# Shaping a minibinder against adenylate kinase

Our target is a bacterial adenylate kinase, or possibly one domain of it. Its site is a mostly helical surface where aromatic and aliphatic side chains lie among glycines and polar residues.

Target sequence: MLYIISGASRSGKTIIAKKLSAQLGIPYLSLDWIMMGFTNGLPEFGVHDKLFPDEIAERLWNFIKAMLESMIYTDTDCVIEGEALLPELIIELLQKHPDNVKVCFLGYSEVEIDRKVNEIKKFSQLKSDWLTDKSDAYIEDHVKNMIAHSKLIKRSCTENQLKYIDTSSSFSDAIDVTMKYLSV

The binder is a 67-residue miniprotein that meets this site with its second and third helices.

Starting design: MLFRSEEARREFEREARRLGDDPALQDLFQAFYRALDANAEEMDRFGLDGAEVFRRFRAAVERERRR

Structure prediction before any mutation:
Amino acid sequence: MLYIISGASRSGKTIIAKKLSAQLGIPYLSLDWIMMGFTNGLPEFGVHDKLFPDEIAERLWNFIKAMLESMIYTDTDCVIEGEALLPELIIELLQKHPDNVKVCFLGYSEVEIDRKVNEIKKFSQLKSDWLTDKSDAYIEDHVKNMIAHSKLIKRSCTENQLKYIDTSSSFSDAIDVTMKYLSV
Amino acid sequence: MLFRSEEARREFEREARRLGDDPALQDLFQAFYRALDANAEEMDRFGLDGAEVFRRFRAAVERERRR
């Protein structure tokens, strides 16, 4: 069984994925490892970590699909987490392997800009982050784009009948919903 | 043509197993091998030997995972 947690950057996907991996006693795999494998190991392939996540997802899909299908055919149990997946692409895999794949997308489409800005600044102070040295105006504009991206993910999930879980109101509730949805 | 010979393919598979101490990394590297094979036409554009492609990818993945 593959448990796939995707969605917007900074939606808490990693926290939830690691919690699920620990609870089920199965391995955790980050799509960021694959993306960086291409970025740093195989730059000739034209996949770079500075591209917009949706562009990365499109460029990697043929490889990601083949990798996921290989894992399904070997009956692999794994929690897979990362933002470089598109709802309209992953639906092909889910339709072909409905009993072997569970997918959900996290986002914060309903969050107020100021709340998300403060959340990012708080996490930036706790961990080294590329936004740490940016101006308040830069951070606010970036947050607006992140929220807009969450709204696109929500719309695409709705159109493709995929599960979208919003973290805007309560991250604790989003964890519970995600764990309940991905559990058999 | 991902591998020049059966011996090159066997060397690739041995290296993949030997370097995967983590079950998730073993599964990832086996899946990556099949993904390369499934996308062999795209791989021909780069003219790289499959063993070299795998070595580069693995080294970059392991470095990223240690962060």
């Amino acid at each position: 069984m593959l448990y796939i947690i995707s969605g917007a950057s900074r939606s808490g996907k990693t926290i939830i994925a690691k919690k699920l991996s620990a609870q089920l006693g199965i391995p955790y795999l980050s799509l960021d490892w694959i993306m960086m494998g291409f970025t740093n190991g195989l730059p000739e392939f034209g996949v770079h970590d500075k591209l917009f996540p949706d562009e990365i997802a499109e460029r990697l899909w043929n490889f990601i699909k083949a990798m996921l299908e290989s894992m399904i055919y070997t009956d692999t149990d794994c929690v897979i987490e990362g933002e470089a997946l598109l709802p309209e692409l992953i639906i092909e895999l889910l339709q072909k392997h409905p009993d072997n794949v569970k997918v959900c997308f996290l986002g914060y489409s309903e969050v107020e800009i100021d709340r998300k800005v403060n959340e990012i600044k708080k996490f930036s102070q706790l961990k080294s982050d590329w936004l740490t040295d940016k101006s308040d105006a830069y951070i606010e504009d970036h947050v607006k784009n992140m929220i807009a991206h969450s709204k696109l993910i929500k719309r695409s999930c709705t159109e493709n009948q995929l599960k979208y879980i919003d973290t805007s109101s309560s991250f604790s509730d989003a964890i519970d919903v995600t764990m309940k949805y991905l559990s058999v | 043509m991902l591998f020049r010979s059966e011996e090159a393919r066997r060397e690739f598979e041995r290296e993949a197993r030997r370097l995967g101490d983590d079950p998730a990394l073993q599964d990832l590297f086996q899946a990556f091998y099949r993904a390369l094979d499934a996308n062999a036409e795209e791989m021909d554009r780069f003219g790289l030997d499959g063993a070299e492609v795998f070595r580069r990818f693995r080294a970059a993945v392991e470095r990223e995972r240690r962060r």

Every structure and outcome here comes from computation rather than measurement. All substitutions are in the binder, and each candidate is built from the running best and compared with it.

## 1. F32L

Do you think F32L pushes the predicted affinity up or down? Up, and it becomes the running best.

In helix 2, phenylalanine lies against target F38 and M67, whereas leucine meets F63 and M67. Elsewhere, binder L36 reaches target F63, binder E42 reaches target F45, and binder R56 gains a hydrogen bond to the backbone of target G41, while binder L28 and N39 lose contacts. The smaller side chain may let the helices settle differently.

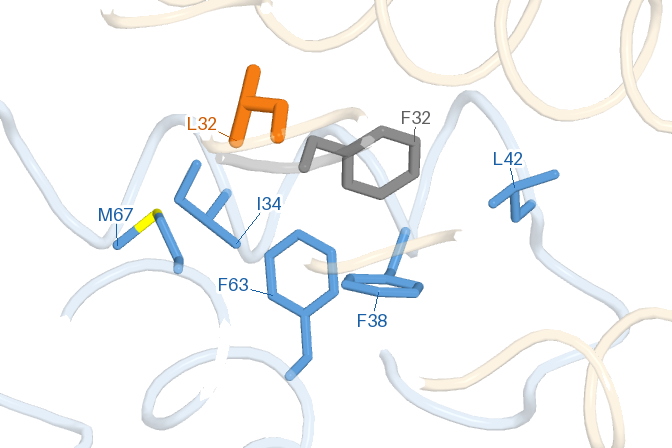
F32L near target F38, F63 and M67, with the old side chain gray, the new one orange and target residues blue. Dashes in these pictures mark polar contacts in a single prediction; the text follows the consensus of the predictions, so the two can differ.

## 2. E42Y

Does E42Y undermine what the running best already does well? Yes, predicted binding weakens, so glutamate stays.

Both side chains rest against target F45 from helix 2, so the contacts do not explain the loss.

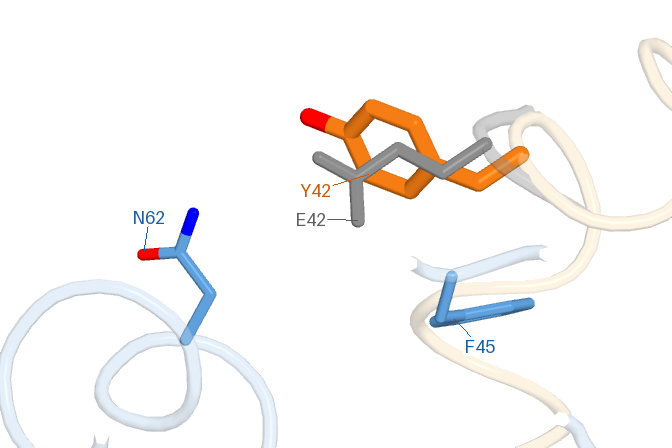
E42Y beside target F45 and N62.

## 3. E42M

Would E42M help or hurt the interaction? It is predicted to hurt badly, and is dropped.

Glutamate touches target F45, but with methionine the binder cannot be placed reliably. Since tyrosine also does worse, charge or polarity may matter here, although the glutamate shows no salt bridge to the target.

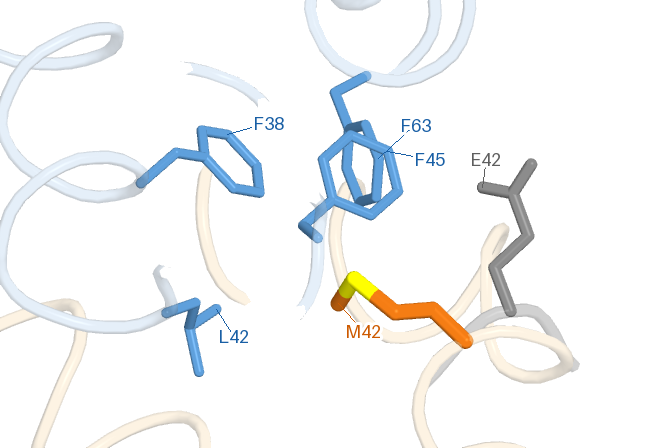
E42M with target F38, L42, F45 and F63.

## 4. A35L, F57G and E64L

Which way do A35L, F57G and E64L move the expected affinity? Far down, and none is kept.

Beforehand, binder A35 in helix 2 sits against target F63, A66 and M67. In helix 3, F57 covers target G37, F38, L42 and F63, and binder E64 meets target W33 and M36. No dependable complex emerges afterwards. Crowding at position 35 and losing the ring at 57 are both plausible causes, but this candidate cannot separate them.

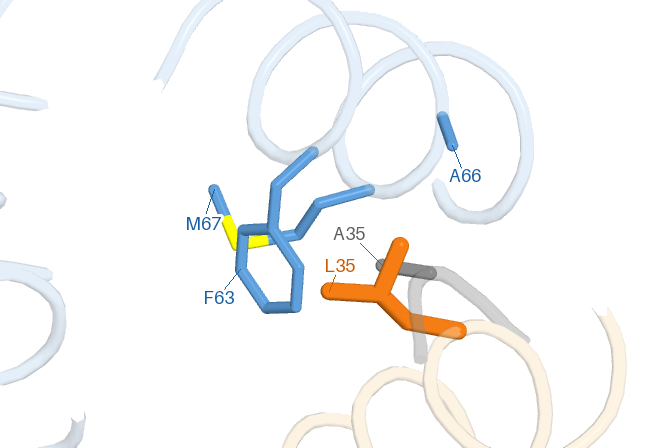
A35L, overlaid on the earlier design's pose, with target F63, A66 and M67.

## 5. L25F

Does L25F set the running best back? No, it keeps pace in the prediction, and without a gain leucine stays.

Neither residue at this helix 2 position holds a steady contact with the target, so the ring probably has little to contribute.

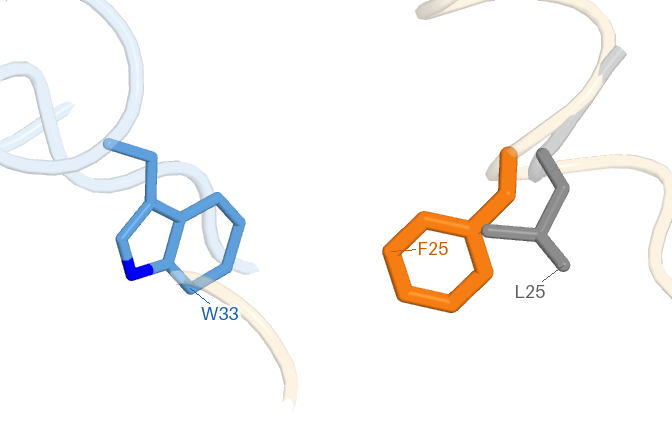
L25F shown with target W33.

## 6. A60L

Is A60L a help or a hindrance? A severe hindrance to modelled binding, so alanine remains.

This helix 3 alanine lies against target G37 and N40. Glycine has no side chain, which lets another helix approach closely. Leucine probably needs more room than that approach allows, and the binder's placement becomes uncertain.

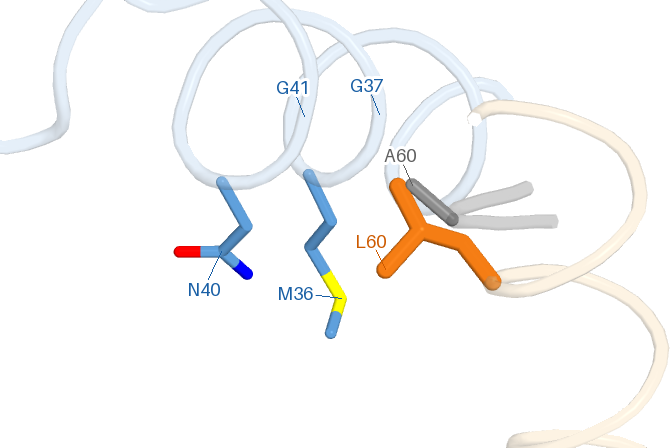
A60L facing target M36, G37, N40 and G41.

## 7. F57S

What is your guess for F57S, affinity up or down? Sharply down in the prediction, and we keep phenylalanine.

The ring reaches from helix 3 across target G37, F38, L42 and F63. Small, polar serine presumably leaves that hydrophobic patch uncovered, and no convincing bound arrangement is found.

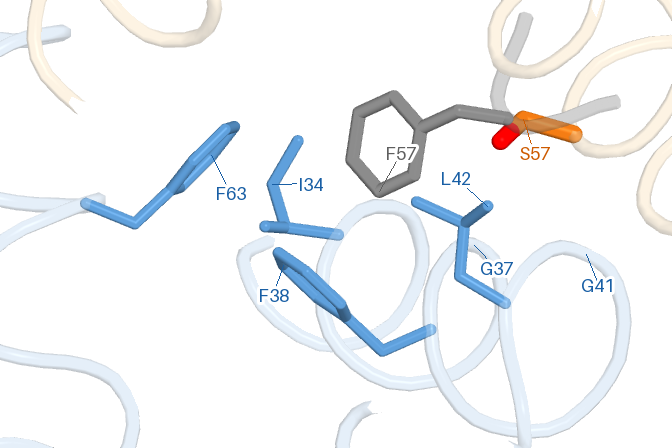
F57S, overlaid on the earlier design's pose, among target G37, F38, L42 and F63.

## 8. R34Q, F46N and R56T

Do R34Q, F46N and R56T undermine the existing fit? Yes, computed binding is far worse, and all are discarded.

In helix 2, R34 touches target S70 and Y73, and binder F46 touches target E44 and F45. In helix 3, R56 hydrogen-bonds to the backbone of target G41 and forms a salt bridge with target E44. The candidate has no reliable placement. Short, uncharged threonine seems a poor stand-in for arginine, though the other substitutions may share the blame.

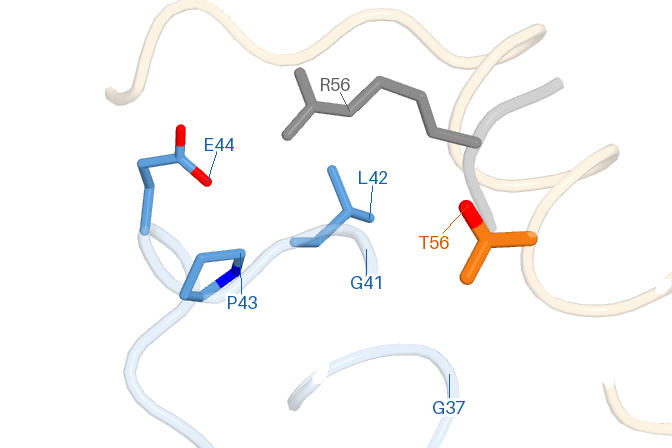
R56T near target G41, L42 and E44.

## 9. A31F, N39E and E42M

Would A31F, N39E and E42M together help or hurt? Hurt greatly, by the prediction, so the running best stands.

The original helix 2 residues contact target M71, N62 and F45, respectively, and the new contacts cannot be assigned with confidence. E42M already does comparable harm alone, so we learn little about its companions.

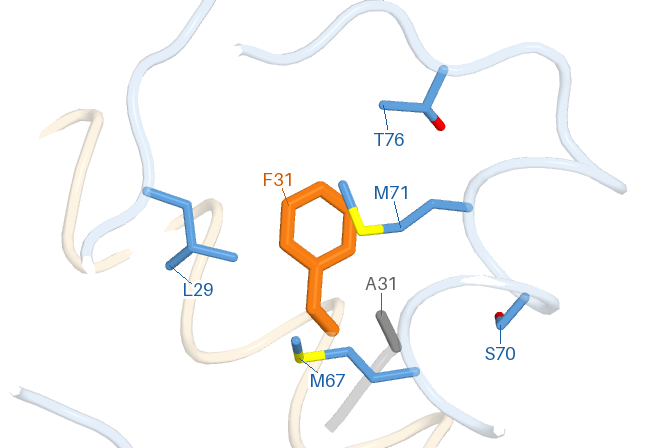
A31F among target L29, M67, S70, M71 and T76.

## 10. F57Y

Would you expect F57Y to raise or lower affinity? It lowers the predicted affinity steeply and is set aside.

Tyrosine adds only a hydroxyl to the ring lying against target G37, F38, L42 and F63, yet the binder loses its well-defined position. Burying a hydroxyl without a partner is costly, and space may be tight. Together with serine, this suggests that the patch wants a closely fitting, wholly nonpolar side chain.

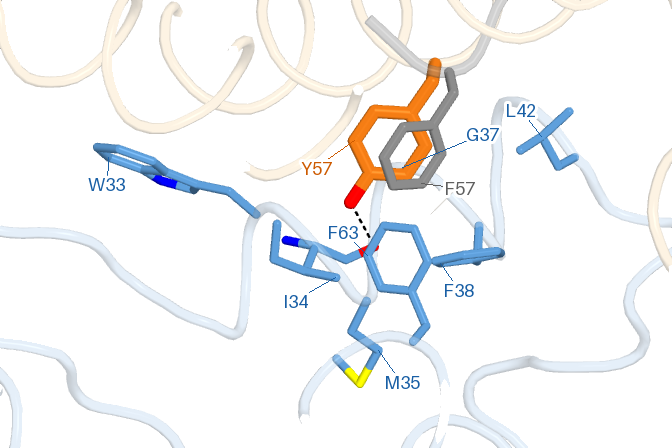
F57Y with target I34, G37, F38, L42 and F63.

## 11. A35G

Does A35G erode what the running best has achieved? No, it builds on it, improving predicted binding, and is carried forward.

Alanine presses against target F63, A66 and M67, which glycine only grazes. Along helix 2, binder L36 gains target F38 and binder N39 gains target F45, while binder L28 loses target L29 and binder L32 loses target F63 and M67. Glycine usually costs helix stability, but removing the methyl group may allow a better seating here.

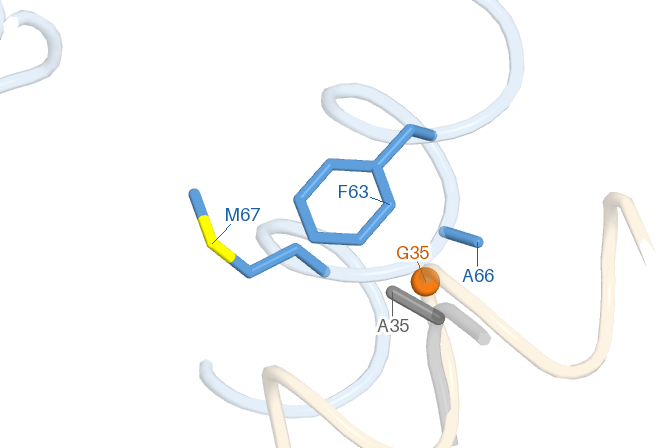
A35G opposite target F63, A66 and M67.

## 12. V53W

Will V53W aid or harm the interaction? It does great harm to computed binding, so valine stays.

From helix 3, valine touches target L42. Tryptophan touches target L42 and E44, but binder R56 loses its contact with L42. The bulky ring may disturb that neighbouring arginine, a reminder that reaching more of the target need not improve a design.

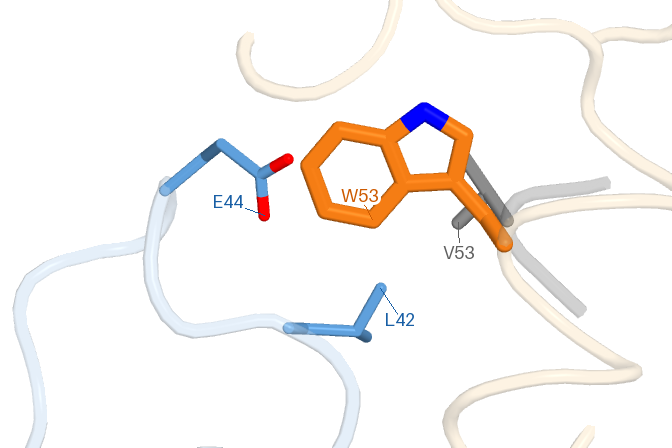
V53W beside target L42 and E44.

## 13. A31E, N39L and R65H

Where do you think A31E, N39L and R65H send the affinity? A long way down in the prediction, and none is retained.

In helix 2, A31 meets target M67 and M71, and binder N39 meets target F45. In helix 3, R65 lies against target W33. The altered binder finds no trustworthy position. A charge beside the methionines could be costly, but no candidate tests that alone.

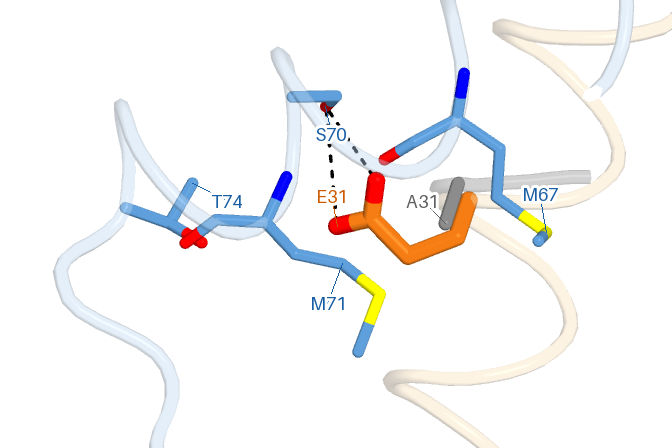
A31E near target M67, S70, M71 and T74.

## 14. A8S, R14E and F46L

Do A8S, R14E and F46L weaken the binder's hold? No, they are predicted to strengthen it, and all three enter the running best.

Positions 8 and 14, in helix 1, have no steady target contact before or after. In helix 2, F46 by now touches only target E44, whereas leucine reaches both E44 and F45. That fit is a tempting explanation, but indirect effects from helix 1 cannot be excluded.

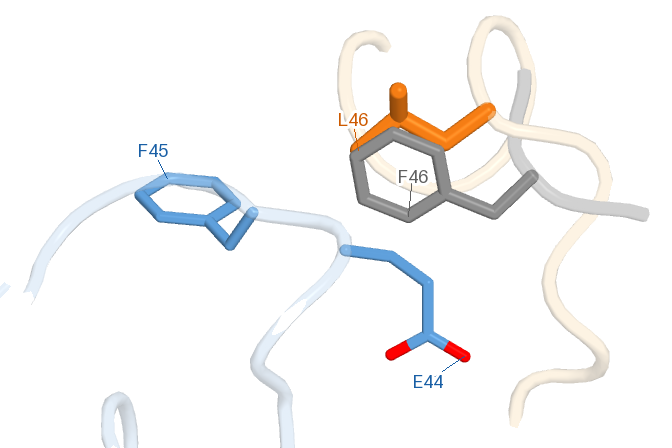
F46L beside target E44 and F45.

## 15. N39E, V53W and V61N

Would N39E, V53W and V61N help or hurt? They hurt modelled binding severely and are left behind.

The original residues, in helices 2 and 3, contact target F45, L42 and W33, respectively, and the new complex is too uncertain to read. V53W is already damaging alone in an earlier design. Added polarity beside the target's aromatic rings may compound the loss.

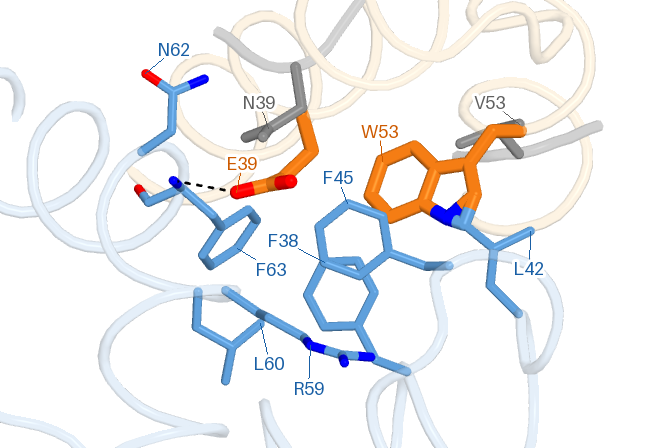
N39E and V53W with target F38, L42, F45 and F63.

## 16. G35I, R56E and A60L

Do G35I, R56E and A60L push affinity up or down? Far down, as computed, leaving the running best unchanged.

Binder G35 in helix 2 skims target F63, A66 and M67. In helix 3, R56 engages target G41 and E44, and binder A60 meets target G37 and N40. No credible placement survives. A60L alone is very harmful earlier, while isoleucine may crowd the interface and glutamate may repel target E44.

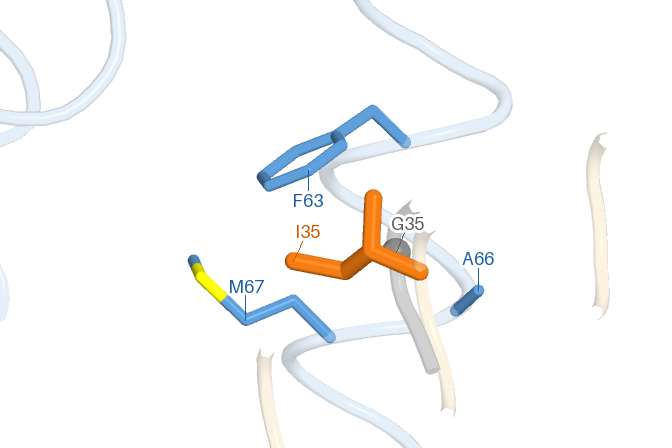
G35I, overlaid on the earlier design's pose, with target F63, A66 and M67.

## What does this target want from a binder?

The overall best is candidate 14, which carries A8S, R14E, F32L, A35G and F46L. It is predicted to bind far better than the start, with a confidently modelled interface.

Final design: MLFRSEESRREFEEEARRLGDDPALQDLFQALYRGLDANAEEMDRLGLDGAEVFRRFRAAVERERRR

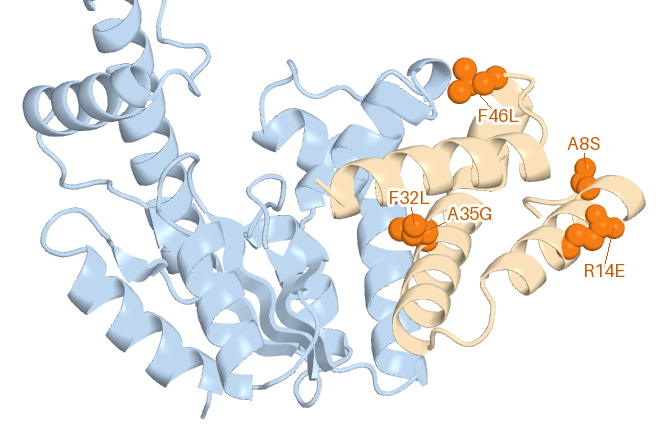
The final complex, with the target pale blue, the binder pale orange and side chains that differ from the start as orange spheres.

On binder helix 3, the predictions favor phenylalanine at 57, against target I34, G37, F38, L42 and F63. They prefer a small alanine at 60, over target G37, and a compact valine at 53, against target L42. Binder R56 supplies polar links to target G41 and E44, while binder V61, E64 and R65 gather around target W33, though none of these four is tested alone.

On binder helix 2, they favor leucine over phenylalanine at 32, glycine at 35, and glutamate at 42 beside target F45. Leucine at 46 fits against target E44 and F45, although its benefit is not isolated. Binder A31, R34 and L36 extend the interface to target M71, S70 and F63, respectively, and binder N39 and M43 also meet target F45.

The predictions argue against serine or tyrosine at binder position 57, added bulk at 53 or 60, and trading the glutamate at 42 for a more hydrophobic residue. They favor a binder that covers the target's hydrophobic patch and keeps its side chains small where the helices come closest.